# Fitting a nanobody to a TetR family regulator

The mostly helical site on this target, a TetR family transcriptional regulator from Burkholderiaceae, mixes hydrophobic side chains with polar and charged ones. A binder must cover the oily surface without stripping water from polar groups it cannot partner. All structures and binding effects here are computed predictions, not measurements.

Target sequence: MKTYNPESAPEPEAWLELDEQERIVLVEAWHRAAHIKLPNVTAHAAFHTIVENQIALNLEPVVRAMHRLTTAGLTRHDAIHAIASVVAEHVFDVLNTGKRDDTDASQARYLAAVERLTAATWRESGD

Starting nanobody: EVQLQASGGGLVQPGGSLRLSCAASGITSDGLISSWYRQAPGKQREVVATIIYKIFTNYQDSVEGRFTISRDMAKNTVYLQMNSLKPEDTAVYFCNARETQPFFASYWGQGTQVTVSS

Predicted structure:
Amino acid sequence: MKTYNPESAPEPEAWLELDEQERIVLVEAWHRAAHIKLPNVTAHAAFHTIVENQIALNLEPVVRAMHRLTTAGLTRHDAIHAIASVVAEHVFDVLNTGKRDDTDASQARYLAAVERLTAATWRESGD
Amino acid sequence: EVQLQASGGGLVQPGGSLRLSCAASGITSDGLISSWYRQAPGKQREVVATIIYKIFTNYQDSVEGRFTISRDMAKNTVYLQMNSLKPEDTAVYFCNARETQPFFASYWGQGTQVTVSS
């Protein structure tokens, strides 16, 4: 079993070869071992994993946001959490519409929210 | 071509149970966010239950404790176990699947009717 540390980017090919459940288990185990206090560590691990998957797939707005956030002084782990908050907000936003959504428009809203994310906006949100 | 096929609706008495199934084809289930929605006559469609993977679940307040969403990753199928059914649960139920990679693409199944007769 490979170890996971959010401060070291996993090799993209090796990461993507894991089953998604294996990825979430690695992320959750790290958060529990680090004793990070979270309201729901399992939900957090799921959204954290989504961000790592998007990085490994080289989704450009996410890669740009990672660079922007870490250059502004966030750790890699904190940068992932900032993007994960955008993922979570987007997911719950689209679930609450109750309408069939336009997939392209929904994707564009997500990517635009990622592009607007800065270290300043993250710090102001209070997480 | 991605297709979701919902089934398992029917007519039941109050207090009865039904199990809805949503089988996916043309898409891997890996990384999917899956939900059940319902739409009663004259009402807007509303989310009932959501599952991310096999373990994170979220429910509408009115169904919590009565409904259980679950996933069989090997069968690429999401279930909604509905217990203690009430007349207010009468609606057309729809399944939705949303990719988490790369762009949150969304897919809908055809509806299945659930009728709880008083």

Numbering runs sequentially along each chain, without an antibody scheme. Every edit is to the nanobody, and each design is compared with the template, the best design so far.

## Ile55Asp

Q: What follows from putting an acid in place of Ile55 in CDR2?

A: The design ranks better and becomes the template. Isoleucine rests against the target's Thr42, which aspartate only grazes. The binder's Tyr53 shifts onto Thr42, leaving the target's Glu20 and Ala46, while framework Met73 reaches the target's Gln21. The gain may come from this rearrangement, or from aspartate suiting a partly exposed position.

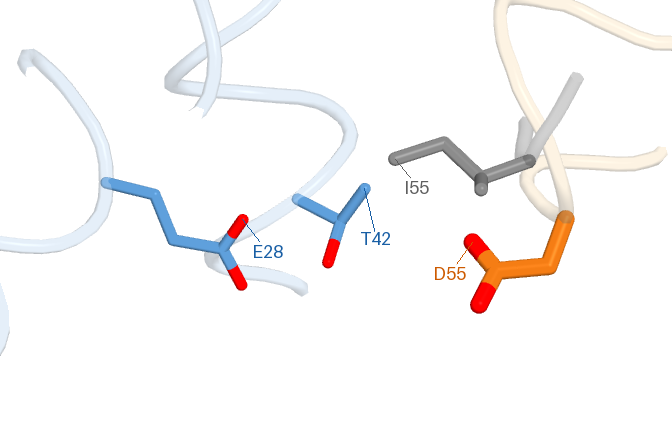
Ile55Asp near the target's Glu28 and Thr42, with the old side chain gray, the new one orange and target residues blue. Only one of the repeated predictions is pictured each time, with dashes for its possible hydrogen bonds; the text goes by what most predictions agree on, which may be fewer bonds.

## Phe103Ile

Q: How does a branched aliphatic side chain compare with the ring of Phe103 in CDR3?

A: The design ranks about the same, so the template stays. Phenylalanine lies against the target's Gln107. Isoleucine keeps that contact, adds a backbone hydrogen bond to it and reaches the target's Leu59 and Leu111. More hydrophobic contact here brings no evident predicted benefit.

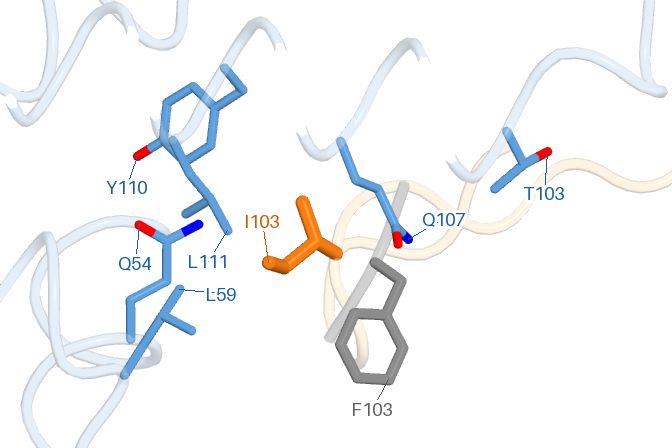
Phe103Ile with the target's Leu59, Gln107 and Leu111.

## Gln101Thr

Q: What happens when Gln101 in CDR3 is shortened to threonine?

A: The ranking hardly moves, and glutamine is kept. It touches the target's Asn53 and Leu57, whereas threonine loses Leu57 but hydrogen-bonds to Asn53. The new bond plausibly offsets the shorter reach.

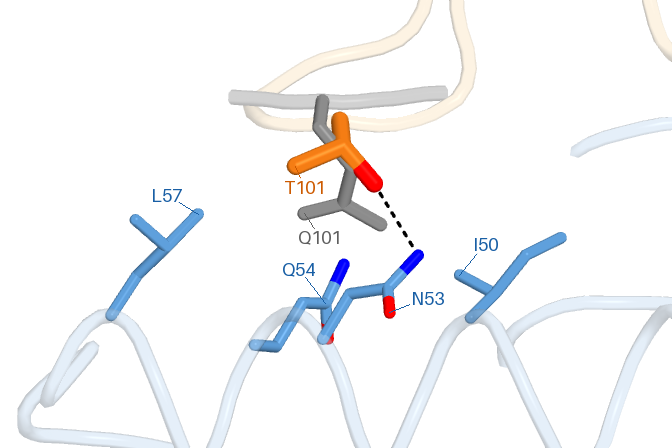
Gln101Thr with the target's Asn53 and Leu57.

## Ser106Tyr

Q: What does a large aromatic do in place of Ser106 in CDR3?

A: It makes a poorer predicted binder and is dropped. Serine just brushes the target's Thr103, and tyrosine only skims the target's Val94, Asp101 and Thr103. The binder's Asp30 gains contact with the target's Glu20, but the ring finds no snug seat, so its bulk may be a burden.

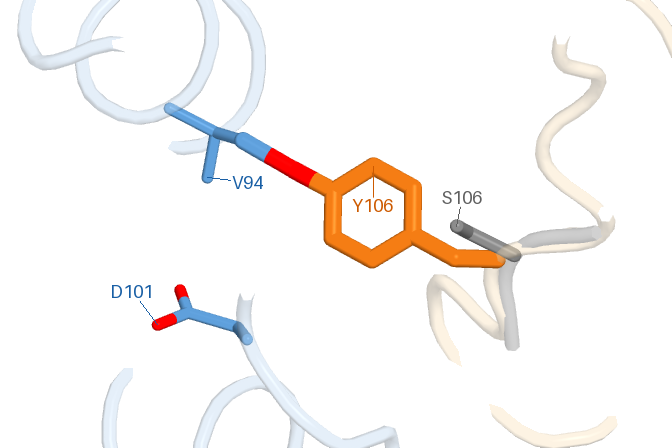
Ser106Tyr with the target's Val94 and Asp101.

## Phe104His

Q: How does the design fare with histidine replacing Phe104 in CDR3?

A: It ranks worse, and phenylalanine stays. The phenyl ring sits among the target's Val87, His90, Val91 and Tyr110. Histidine leaves them all for the target's Gln107, and the binder's Arg98 loses the target's Val94. A smaller, more polar ring appears ill suited to this largely hydrophobic pocket.

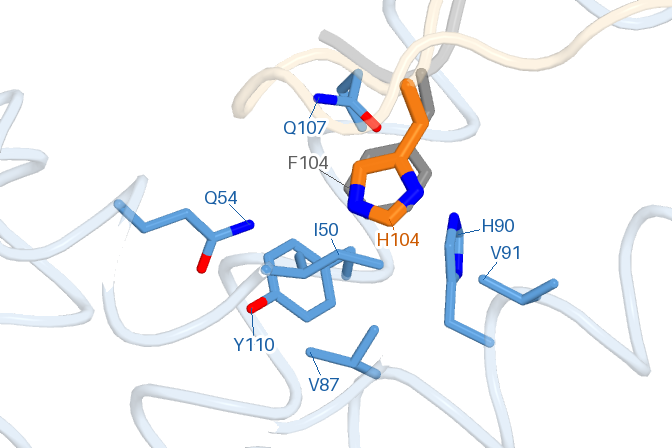
Phe104His with the target's Val87, His90, Val91, Gln107 and Tyr110.

## Phe56Tyr

Q: What is the effect of adding a hydroxyl to Phe56 in CDR2?

A: Predicted binding is essentially unchanged, as is the template. Both rings lean on the target's Asn40 and Ala43. The hydroxyl finds no hydrogen-bonding partner on the target, so the shared ring seems to do the work.

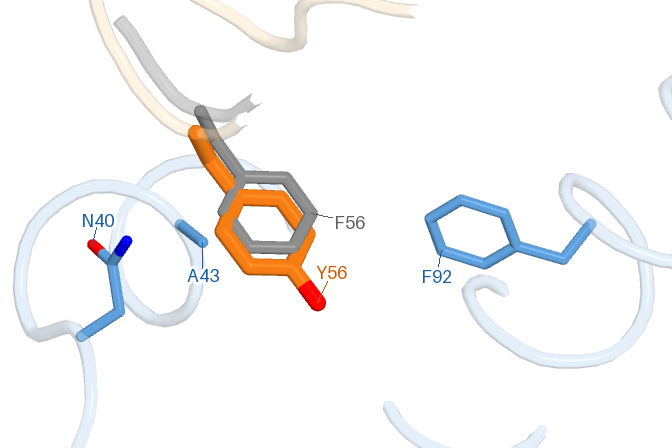
Phe56Tyr with the target's Asn40, Ala43 and Phe92.

## Leu32Ile

Q: Does it matter where the side chain branches at Leu32 in CDR1?

A: The design ranks level with the template, which keeps leucine. The edit trades contact with the target's Ile50 for Glu20 and Ile24. The binder's Lys54 gains a salt bridge to the target's Glu28, and both it and Asp55 engage the target's Thr42. These contacts yield no net advantage, and either hydrophobic isomer appears to serve.

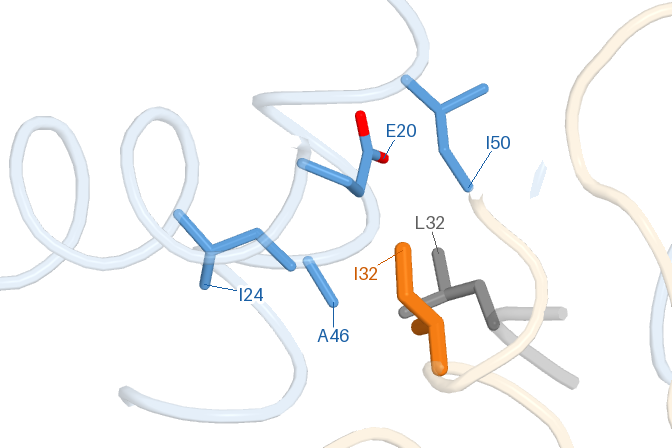
Leu32Ile with the target's Glu20, Ile24 and Ile50.

## Phe103Arg

Q: What comes of a positive charge in place of Phe103 in CDR3?

A: This design is a better predicted binder, and Arg103 enters the template. Arginine retains phenylalanine's contact with the target's Gln107 and adds a salt bridge to the target's Asp104, although the binder's Gln101 loses the target's Leu57. Since isoleucine makes no difference here, charge pairing is the likely source of the gain.

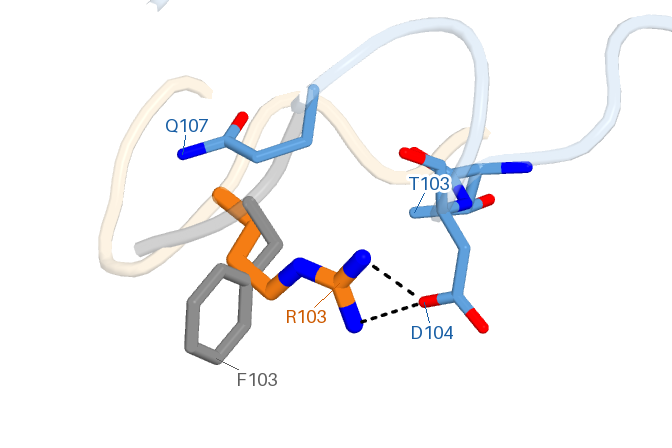
Phe103Arg with the target's Thr103, Asp104 and Gln107.

## Gln101Thr alongside Arg103

Q: How does threonine at CDR3 position 101 behave in the new template?

A: Again the ranking is about the same, and glutamine remains. Both side chains touch the target's Asn53, and threonine also hydrogen-bonds to it. That bond may be worth little more than the bonds to water it replaces.

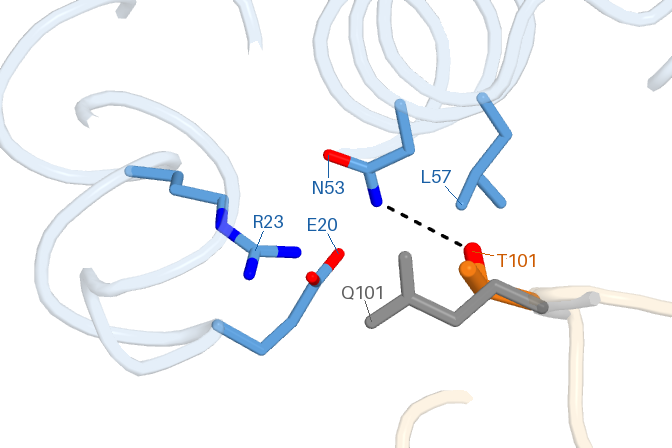
Gln101Thr with the target's Glu20, Arg23, Asn53 and Leu57.

## Leu32Lys and Tyr53Phe

Q: What results from lysine at CDR1 position 32 together with phenylalanine at CDR2 position 53?

A: The design ranks far worse, and neither edit is kept. Leucine covers the target's Ala46 and Ile50, but lysine makes no lasting contact. The ring at 53 moves from the target's Gln21 and Thr42 to Glu20, Ala46 and Ile50, staying on Ile24.

Farther away, the binder's Phe56 gains the target's Phe92, but its Ile33 loses the target's Leu95 and its Phe104 loses Val87 and Val91. A charge beside a hydrophobic patch could unsettle the whole fit, though the two edits cannot be judged separately.

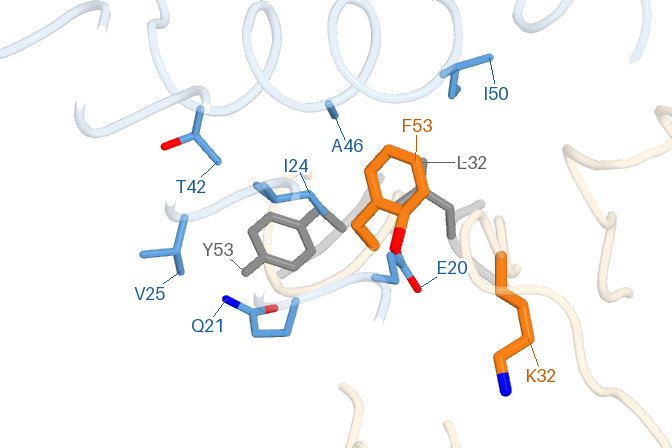
Leu32Lys and Tyr53Phe with the target's Glu20, Ile24, Thr42, Ala46 and Ile50.

## Arg103Ser

Q: What if Arg103 in CDR3 becomes a small, neutral serine?

A: The result is a poorer predicted binder, so arginine stays. The salt bridge to the target's Asp104 disappears, and serine makes only glancing contact with the target's Thr103 and Gln107. Polarity alone seems insufficient without arginine's reach and charge.

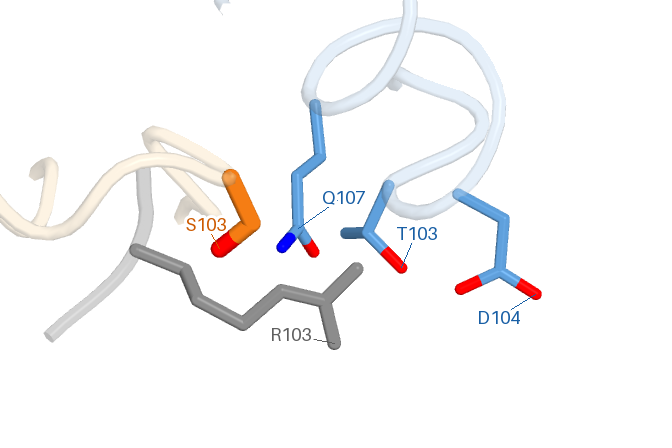
Arg103Ser with the target's Thr103, Asp104 and Gln107.

## Ser34Met and Arg98Tyr

Q: How do methionine at CDR1 position 34 and tyrosine at CDR3 position 98 fare together?

A: The pair ranks better, and both edits join the template. Neither residue at 34 holds a stable contact with the target. Arg98 touches the target's Val94 and forms a salt bridge with Asp101. Tyrosine gives up that bridge, spreads over the target's His90, Val91 and Val94, and hydrogen-bonds to its His90 and Ser106.

The binder's Phe104 loses the target's Val91 but gains a backbone hydrogen bond to Gln107, while the binder's Gln101 leaves the target's Asn53. Better coverage of the valines is a plausible explanation, but Met34 could contribute by shaping the loops, and neither edit can take sole credit.

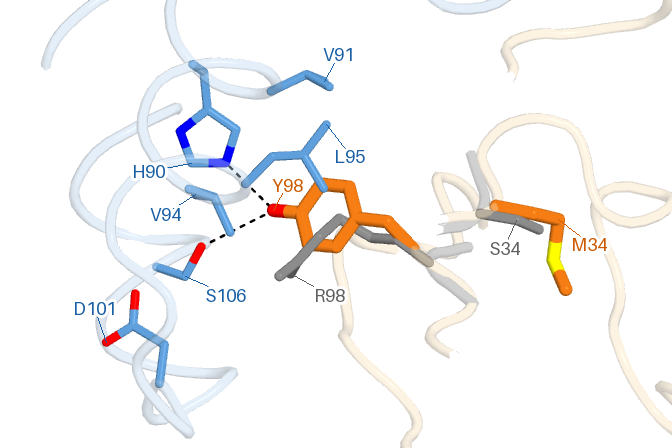
Ser34Met and Arg98Tyr with the target's His90, Val91, Val94, Asp101 and Ser106.

## Tyr98Phe and Phe104Trp

Q: What happens in CDR3 when Tyr98 loses its hydroxyl and Phe104 grows to tryptophan?

A: The design ranks about even with the template and is not carried forward. Phe98 lacks the hydrogen bonds to the target's His90 and Ser106 but covers its Val91, Val94 and Leu95. Trp104 keeps the target's His90 and Tyr110, loses Val87, extends to Val91, Val94 and Ser106, and adds a backbone hydrogen bond to Thr103.

Elsewhere, the binder's Tyr53 and Lys54 engage the target's Glu28, while its Ile33 and Val47 lose the target's Val91 and Leu95, respectively. Gains and losses may cancel.

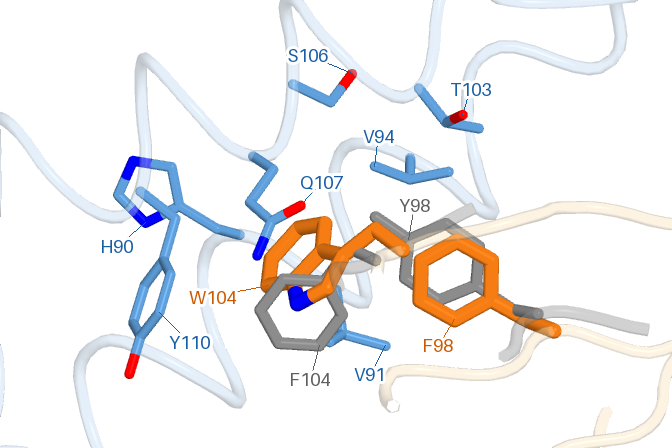
Tyr98Phe and Phe104Trp with the target's His90, Val91, Val94, Ser106 and Tyr110.

## Thr100Val

Q: What does swapping the hydroxyl of Thr100 in CDR3 for a methyl do?

A: The design ranks worse, and threonine is retained. Both residues sit against the target's Ile50, and the binder's Gln101 even regains the target's Asn53. The contacts do not explain the loss; the hydroxyl may support the loop's shape.

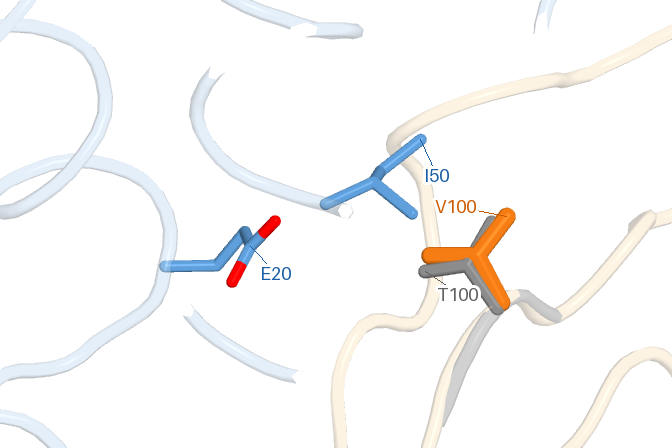
Thr100Val with the target's Glu20 and Ile50.

## Asp30Ile

Q: How does a hydrophobic residue compare with Asp30 in CDR1?

A: The two rank alike, so aspartate stays. It hydrogen-bonds to the backbone of the target's Glu20, at the possible cost of bringing two acids together. Isoleucine forfeits the bond and touches the target's Glu20 and Gln21. The binder's Leu32 gains the target's Ala46 as its Met73 loses Gln21, in what looks like an even exchange.

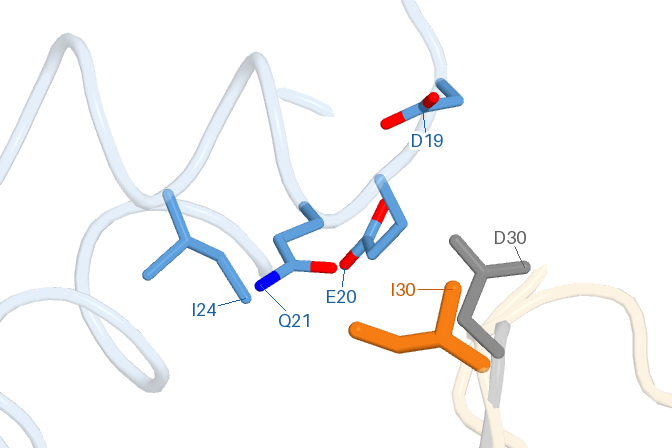
Asp30Ile with the target's Asp19, Glu20, Gln21 and Ile24.

## Pro102Ile

Q: What follows when Pro102 in CDR3 becomes isoleucine?

A: The edit gives a poorer predicted binder and is discarded. Both residues merely graze the target's Leu57, and isoleucine also skims Gln107. The binder's Phe104 gains the target's Ile50, but its Gln101 loses a hydrogen bond to the target's Arg23 and its Thr50 leaves Leu95. Proline restricts the backbone, so it probably helps position its neighbors.

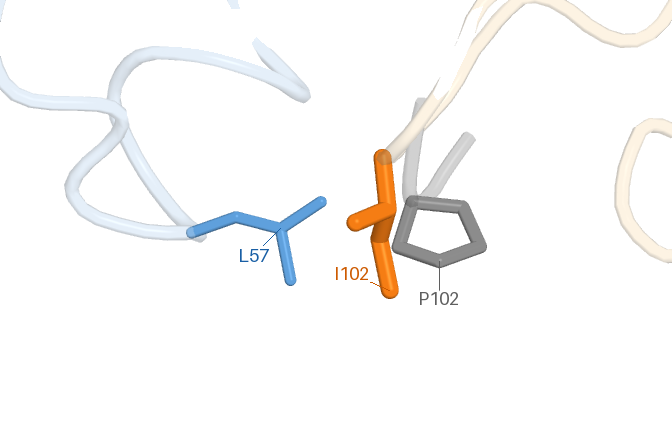
Pro102Ile with the target's Leu57.

## Tyr98Leu

Q: How does an aliphatic leucine compare with Tyr98 in CDR3?

A: Predicted binding is much the same, and the template keeps tyrosine. Leucine abandons the target's His90 and Ser106, including the hydrogen bonds, yet still covers its Val91 and Val94. This suggests that hydrophobic coverage matters more here than the ring or its hydroxyl.

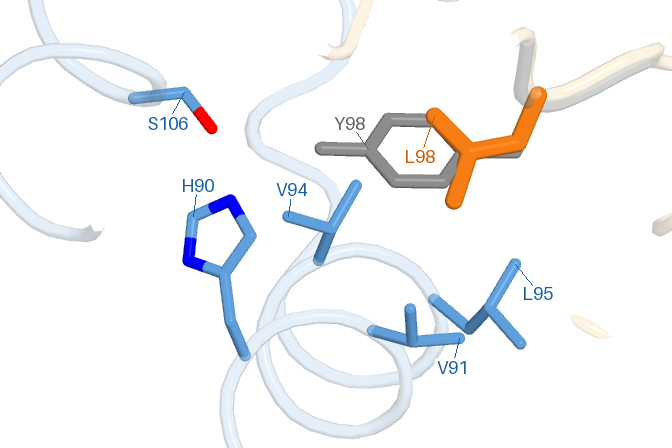
Tyr98Leu with the target's His90, Val91, Val94 and Ser106.

## The resulting design

The best design carries Ser34Met, Ile55Asp, Arg98Tyr and Phe103Arg. It ranks far better than the starting nanobody, and its interface is predicted with confidence.

Final sequence: EVQLQASGGGLVQPGGSLRLSCAASGITSDGLIMSWYRQAPGKQREVVATIIYKDFTNYQDSVEGRFTISRDMAKNTVYLQMNSLKPEDTAVYFCNAYETQPRFASYWGQGTQVTVSS

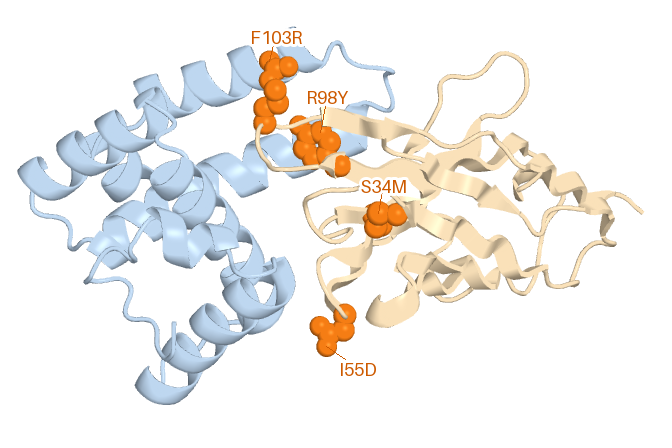
The whole final complex, with the target pale blue, the binder pale orange and side chains that differ from the start as orange spheres.

## What this target wants

The predictions favor a hydrophobic center, with the binder's Phe104 against the target's Val87, His90 and Tyr110, and tyrosine or leucine at 98 over the target's Val91 and Val94. The binder's Ile33, Tyr37, Val47 and Thr50 gather around the target's Leu95, and its Ile52 meets Phe47 and Phe92, though these positions are untested. Leucine or isoleucine suits binder position 32, and either phenylalanine or tyrosine suits 56.

Around that center, the predictions favor arginine at 103 to pair with the target's Asp104, and aspartate over isoleucine at 55. Positions 30 and 101 tolerate the alternatives tried, while Thr100 and Pro102 are best kept. The edits to avoid in these models are histidine at 104, tyrosine at 106, serine at 103, and Leu32Lys combined with Tyr53Phe. Extra contacts alone do not reliably make a better predicted binder.